# Reshaping a nanobody against a DUF2071 domain

The surface covered by this nanobody was mostly a face of β-strands, rich in serine and threonine, with a few hydrophobic side chains and acidic residues on the strands and nearby loops. It belonged to a DUF2071 domain-containing protein from Candidatus Poseidoniales. All structures and binding effects described here were computed, and none was tested experimentally.

Target: MSRFKIEQWSEICPFFISFFSTIKGEVVQDENQISFSSHPDSVDTSIQLFRDGTFGATMPLHGIESKVAEVHFQTELHCITFTGEKIQYTYRIPPQLIPHGGI

Starting nanobody: QVQLQESGGGLVQAGGSLRLSCAASGRTFSTRLMGWFRQAPGKEREFVAAIRWSDGSTYDADSVKGRFAISRDNAKNTVYLQMNSLKPEDTAVYYCAASRFAFGMPGSRYYIYWGQGTQVTVSS

Computed backbone of the complex, before any changes:
């Protein structure tokens, strides 16, 4: 299962950790949020997801903050799609952060 | 980890000025925002101002707009809060905070690193 409603928080967090486990950067988890940030010597990106569905992401050329109801991990595509009432946003991992094929 | 150390607090008369400093140390390369919050006794912690490291963009709370100015010195990993035209209602403990994210400016939940705070007291 790779598609979750935000209420499935206890299932989202382990999947988030696993999804980013091979990606260059750091994952931080607290009781109410989980996040990923790249290291600054590489392409600058970050994403944070809150238990209430609030999320934000930063890429070199854009940033977004919104509220979502669903999270879809597409591990084979190296992306996560967030879907809310008036938004659909796909966070794509920059190739530079992917160690096995990111050259 | 990032450690934050505030300085420059104190007692000042209404209408006066004060400059707060926040020195960052440790893994400072992981911070994308630095800012100031304040908390008066019995009140919730309130956003004051923030600065984005990448482009120097600044954001001010309406309550301090035109009176306070946030700035940075990248070489010293230090952020400043210049406070002018101080009022008794500015009396609070001022906290430096830092975030790994370049978003969520006024929301304290986005800031994961916090200083110990410095007292600012404005007398009438």
């Amino acid at each position: 299962m790779s598609r979750f409603k935000i209420e499935q928080w206890s299932e989202i967090c382990p999947f988030f950790i696993s999804f980013f486990s091979t990606i260059k950067g750091e994952v931080v988890q607290d009781e109410n949020q989980i996040s990923f940030s790249s290291h600054p010597d590489s392409v600058d990106t970050s994403i944070q997801l809150f238990r209430d569905g609030t999320f934000g992401a930063t890429m070199p050329l854009h940033g977004i903050e919104s509220k979502v109801a669903e999270v879809h991990f597409q591990t084979e595509l190296h992306c996560i799609t967030f879907t809310g009432e008036k938004i659909q946003y796909t966070y794509r991992i920059p190739p530079q952060l992917i160690p096995h094929g990111g050259i | 980890q990032v450690q934050l150390q505030e300085s420059g607090g104190g007692l000042v008369q209404a209408g006066g000025s004060l400059r707060l400093s926040c020195a960052a140390s440790g893994r400072t390369f992981s911070t994308r925002l630095m800012g100031w919050f304040r908390q008066a006794p019995g009140k919730e912690r309130e956003f004051v101002a923030a600065i984005r490291w990448s482009d120097g963009s600044t954001y001010d709370a309406d309550s301090v707009k035109g009176r306070f100015a946030i700035s940075r010195d990248n070489a010293k990993n230090t952020v400043y809060l210049q406070m002018n035209s101080l009022k008794p209602e500015d009396t609070a403990v001022y906290y430096c905070a830092a975030s790994r994210f370049a978003f969520g400016m006024p929301g304290s939940r986005y800031y994961i690193y916090w200083g110990q705070g410095t007292q600012v007291t404005v007398s009438s």

Numbering ran sequentially along each chain, without an antibody scheme. Each mutant was built on and compared with the template, the best design up to that point. Changes were always in the binder.

## G to S at position 104

Changing G to S at position 104, in CDR3, was predicted to weaken binding. The glycine backbone had hydrogen-bonded to the target's E65, whereas the mutant could not be placed reliably. Serine may have restricted the loop conformation behind that bond.

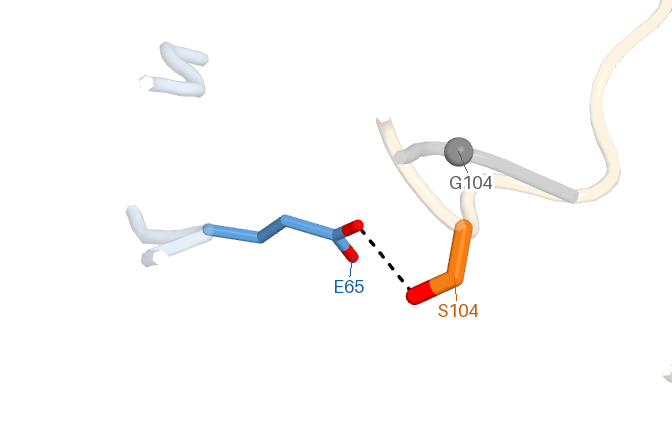
G to S at position 104 beside target E65, with the old residue gray, the new one orange and the target blue. Dashes in these pictures mark polar contacts in a single prediction; some don't hold up in repeat predictions, and the text doesn't count them.

## F to L at position 29, F to I at 101, Y to W at 110

Predicted affinity rose with F to L at position 29, F to I at 101 and Y to W at 110. In CDR1, leucine kept the contact with target P40. In CDR3, I101 retained target S46 and Q48 but let go of S35. Where tyrosine had rested against target F50, the larger tryptophan also covered Q48, T54, F55, G56 and E65.

Nearby, binder A102 gained a backbone hydrogen bond to target T58 and F103 reached target I64, while G104 lost its bond to E65. The broad indole was a plausible contributor, though the changes came together. This mutant became the template.

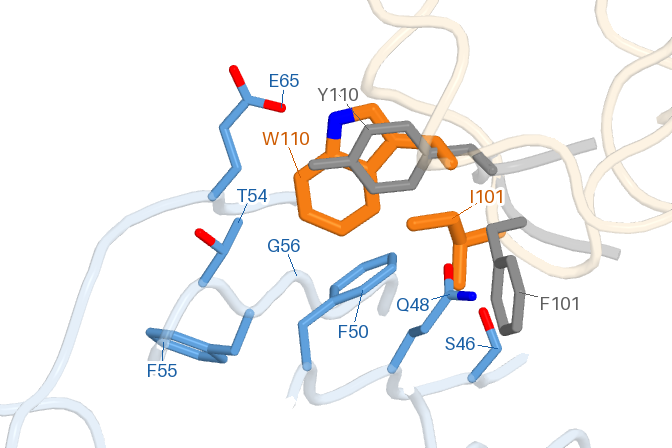
F to I at position 101 and Y to W at 110, with target S46, Q48, F50, T54, F55, G56 and E65.

## R to T at position 32, W to Q at 110, I to L at 112

The combination of R to T at position 32, W to Q at 110 and I to L at 112 underperformed in silico. Threonine lost the arginine's hydrogen bonds to target S38 and its salt bridge with D44. Glutamine only grazed target Q48 and F50, and leucine kept Q33 but lost V28. Binder R100 also lost its salt bridge with target E26, leaving several possible causes.

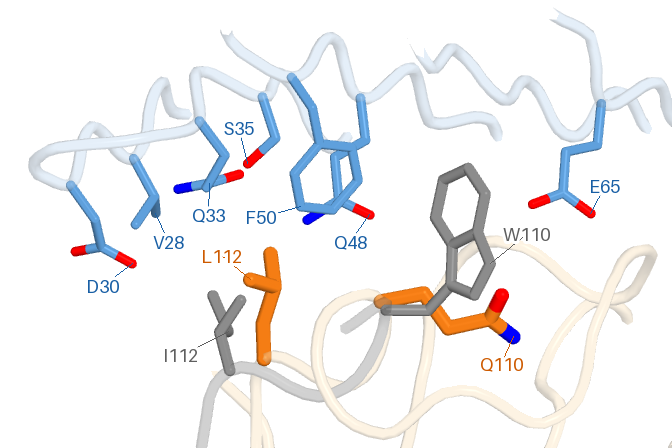
W to Q at position 110 and I to L at 112, with target V28, Q33, Q48, F50 and E65.

## W to H at position 110

With W to H at position 110, the nanobody was much less likely to bind, by the model. No dependable binding arrangement emerged. The smaller, more polar imidazole probably could not cover the patch from target F50 to E65.

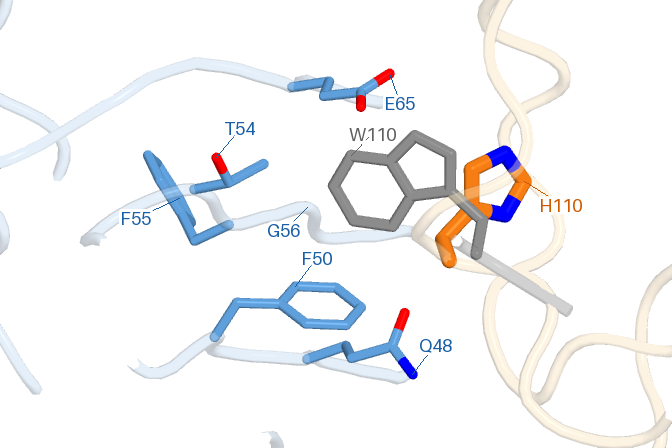
W to H at position 110, with target Q48, F50, T54, F55, G56 and E65.

## S to G at position 54

Predicted affinity held steady after S to G at position 54, in CDR2. Serine had only brushed target D44, so losing that contact apparently cost little. The template stayed.

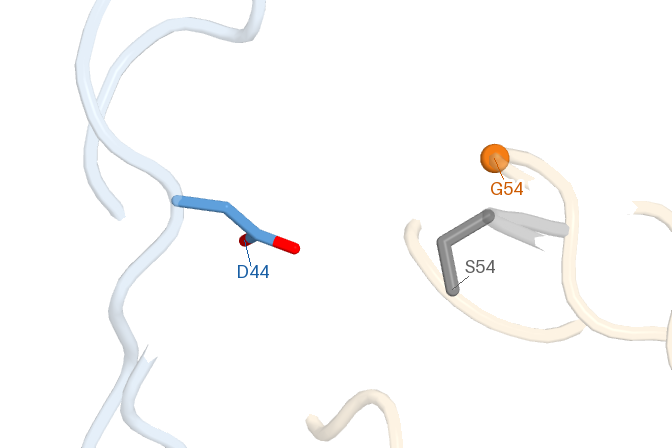
S to G at position 54, near target D44.

## S to L at position 30, S to E at 54, R to D at 109

Together, S to L at position 30, S to E at 54 and R to D at 109 were expected to reduce affinity sharply. The serines had made only marginal contacts, but R109 had lain against target F50, hydrogen-bonded to T54 and paired with D52. The mutant's placement was uncertain. New carboxylates near target D44 and D52 could have been repelled, though neither was tested alone here.

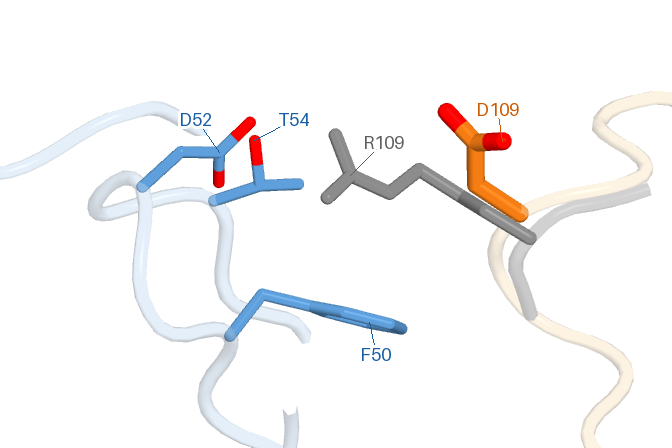
R to D at position 109, with target F50, D52 and T54.

## R to Q at position 32

Changing R to Q at position 32 made no appreciable difference in silico. Glutamine gave up the salt bridge with target D44 but kept a hydrogen bond to the S38 backbone, and binder S30 gained one to target E26. The charge thus seemed dispensable, though the template kept its arginine.

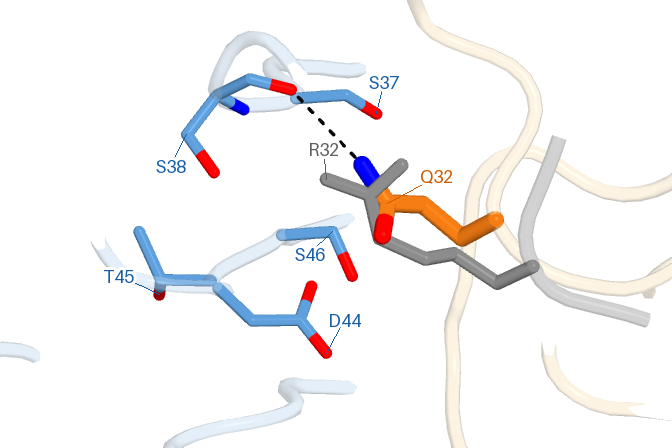
R to Q at position 32, with target S37, S38, D44, T45 and S46.

## R to I at position 27, L to W at 29, R to D at 100

Predicted affinity fell steeply with R to I at position 27, L to W at 29 and R to D at 100, and the model found no convincing complex. R27 had made slight contact with target E26, and L29 had rested on P40. R100 had done much more, pairing with target E26, lying against V28 and hydrogen-bonding to S35, S37 and S46. Reversing its charge beside E26 was the likeliest cause, although the other changes could have contributed.

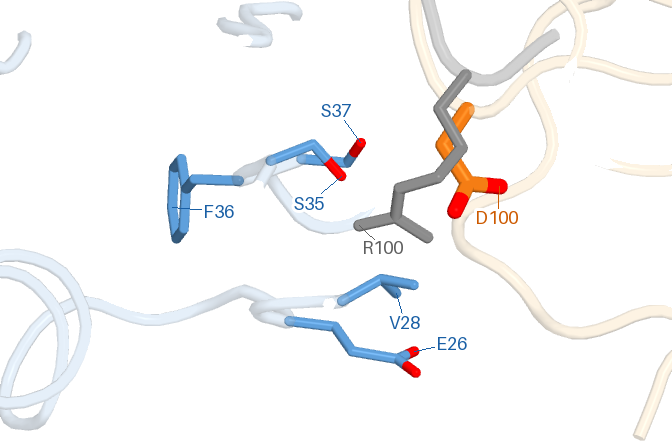
R to D at position 100, with target E26, V28, S35, F36 and S37.

## S to A at position 54

The mutant with S to A at position 54 was about as likely to bind as the template, by the model, and was not kept. Like glycine, alanine lost the faint contact with target D44, again suggesting that the hydroxyl mattered little.

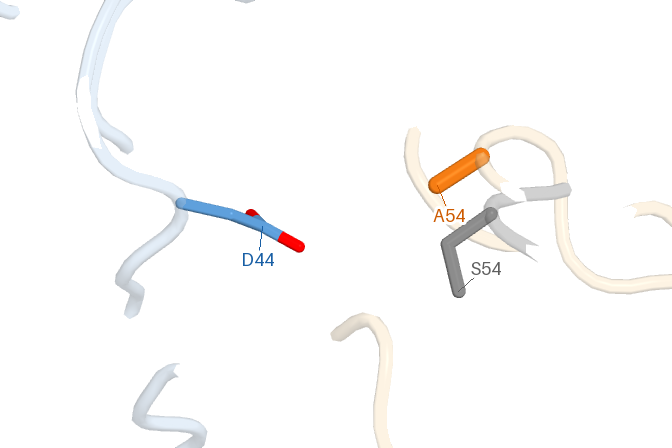
S to A at position 54, near target D44.

## P to A at position 106

Changing P to A at position 106 left predicted binding essentially unchanged, and proline stayed. Neither residue engaged the target consistently, and CDR3 apparently did not need the ring's rigidity.

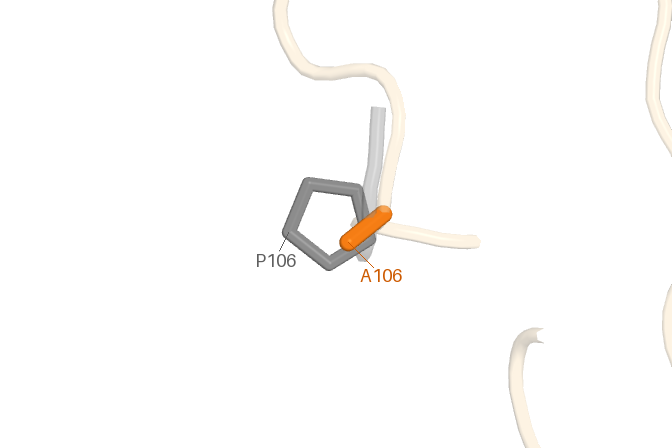
P to A at position 106, with no target residue close enough to show.

## W to Y at position 110

Reverting W to Y at position 110 was predicted to weaken binding. Tryptophan's broad contact around target F50 gave way to a complex the model could not settle. Taken with histidine, this suggested that the template needed the indole's size as well as an aromatic ring.

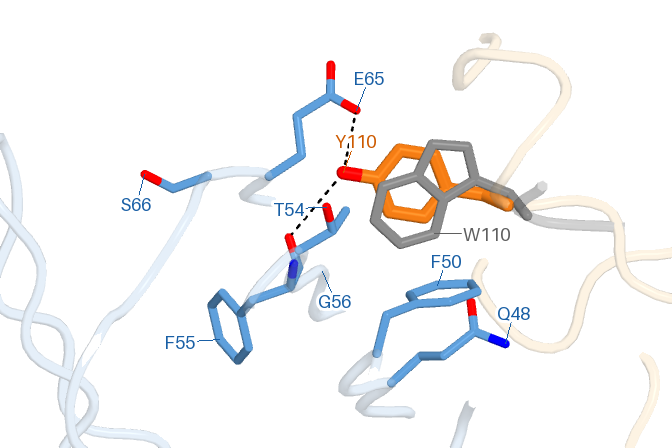
W to Y at position 110, with target Q48, F50, T54, F55, G56 and E65.

## S to T at position 30, F to I at 103, G to S at 104

The mutant carrying S to T at position 30, F to I at 103 and G to S at 104 far outperformed the template in silico. Where serine had skimmed target E26 and S37, threonine, with its extra methyl, fitted against both and reached H39. I103 kept target G56, I64 and E65 and traded A57 for T58. Binder I101 also reached T58, while A102 lost its bond there.

S104, like the glycine, only grazed target E65. It had been unfavorable in the starting design, and may have been tolerated now because the backbone bond to E65 was already gone. No single change could be credited, and all three entered the template.

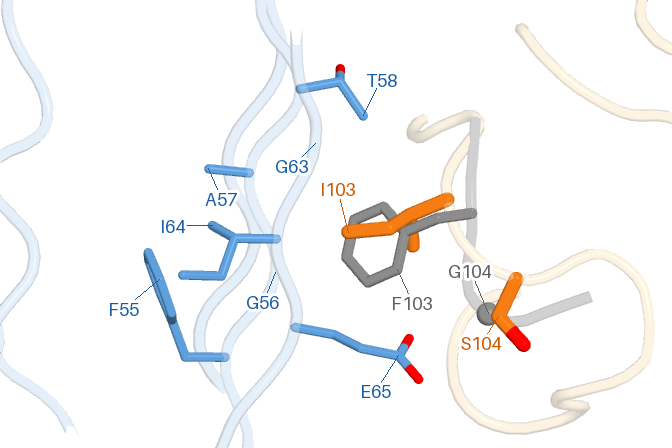
F to I at position 103 and G to S at 104, with target G56, A57, T58, I64 and E65.

## R to D at position 109

On its own, R to D at position 109 was expected to reduce affinity. Aspartate still touched target F50 but lost the salt bridge with D52 and the hydrogen bond to T54. A short acid presumably suited this acidic edge less than a long, positive side chain.

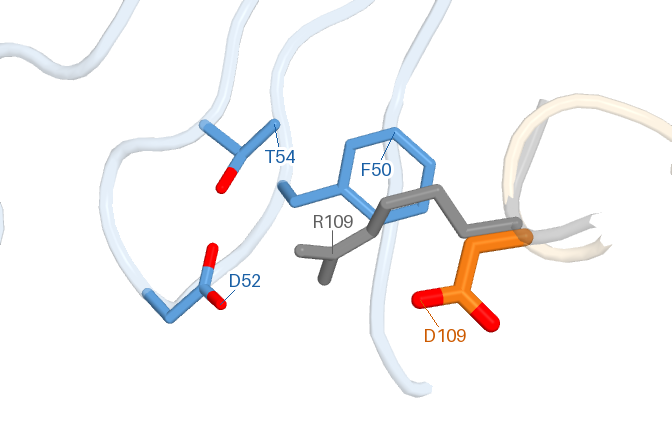
R to D at position 109, with target F50, D52 and T54.

## G to N at position 107

Changing G to N at position 107 was predicted to strengthen binding. Glycine had made no lasting contact and asparagine merely brushed target E65, while binder I101 and I103 lost contact with target I47 and G56, respectively. These contacts did not explain the gain. N107 joined the template.

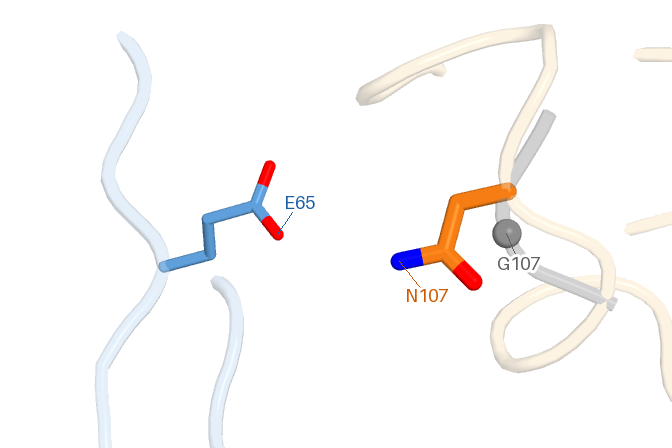
G to N at position 107, near target E65.

## T to D at position 30, R to G at 32, Y to T at 113

With T to D at position 30, R to G at 32 and Y to T at 113, predicted affinity dropped markedly. T30 had hydrogen-bonded to target E26 and lain against S37 and H39. Aspartate instead sat against P40, which binder L29 no longer touched. Glycine lost the arginine's bonds to target S38, T45 and D44, and T113 lost a slight contact with V28. CDR1 seemed to have slipped, perhaps through both repulsion from E26 and the loss of its polar anchor.

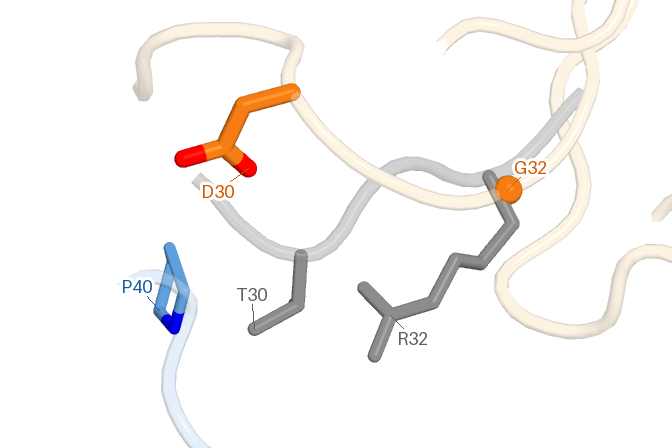
T to D at position 30 and R to G at 32 near target P40, with the old binder overlaid on the new pose.

## I to T at position 103

After I to T at position 103, the nanobody was far less likely to bind, by the model. Threonine hydrogen-bonded to target E65, as did binder S104 and W110, but it lost isoleucine's contacts with T58 and I64. Binder I101 also left target T58, and R109 lost its bond to T54. The new polar bonds apparently could not make up for the lost nonpolar packing.

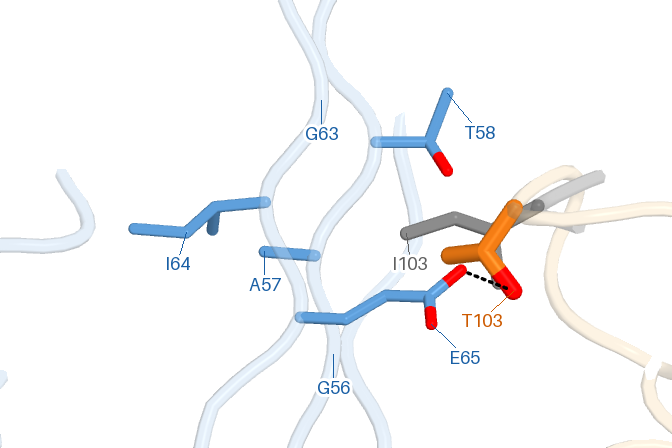
I to T at position 103, with target G56, A57, T58, I64 and E65.

## The final design

The best design was the template completed by G to N at position 107, which also carried L29, T30, I101, I103, S104 and W110. It far outperformed the starting nanobody in silico, and its interface was modelled with confidence.

Final nanobody: QVQLQESGGGLVQAGGSLRLSCAASGRTLTTRLMGWFRQAPGKEREFVAAIRWSDGSTYDADSVKGRFAISRDNAKNTVYLQMNSLKPEDTAVYYCAASRIAISMPNSRWYIYWGQGTQVTVSS

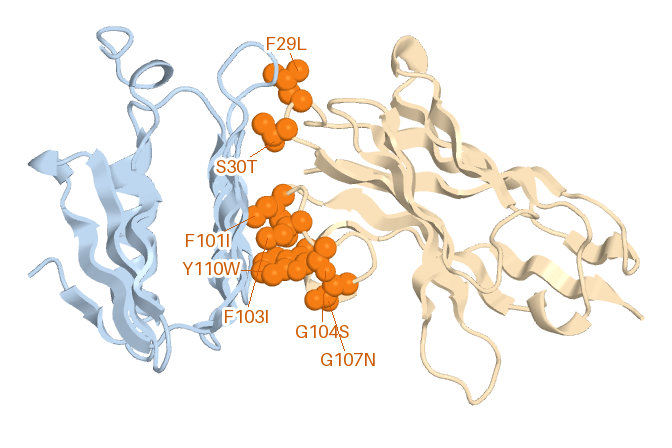
The final complex, with the target pale blue, the binder pale orange and side chains that differ from the start as orange spheres.

## What this target wanted from a binder

The predictions favored a CDR3 that laid nonpolar side chains across the strands, flanked by arginines near the target's acids. Single changes supported tryptophan at binder position 110 over target F50 and its neighbors, a hydrophobic residue such as isoleucine at 103 against T58 and I64, and arginine at 109 beside D52. Asparagine at 107 was also favored, for unclear reasons.

Evidence for the rest came from contacts and combined changes. Binder R100 bonded to target E26 and the nearby serines, I101 lay across the strands, L29 covered P40, and T30 fitted between E26 and H39. Position 32 accepted arginine or glutamine, both able to hydrogen-bond to target S38, while 54 and 106 tolerated small replacements.

The predictions disfavored smaller rings at 110, polar threonine at 103 and acids facing the target's own, most clearly at 109 and probably also at 30 and 100.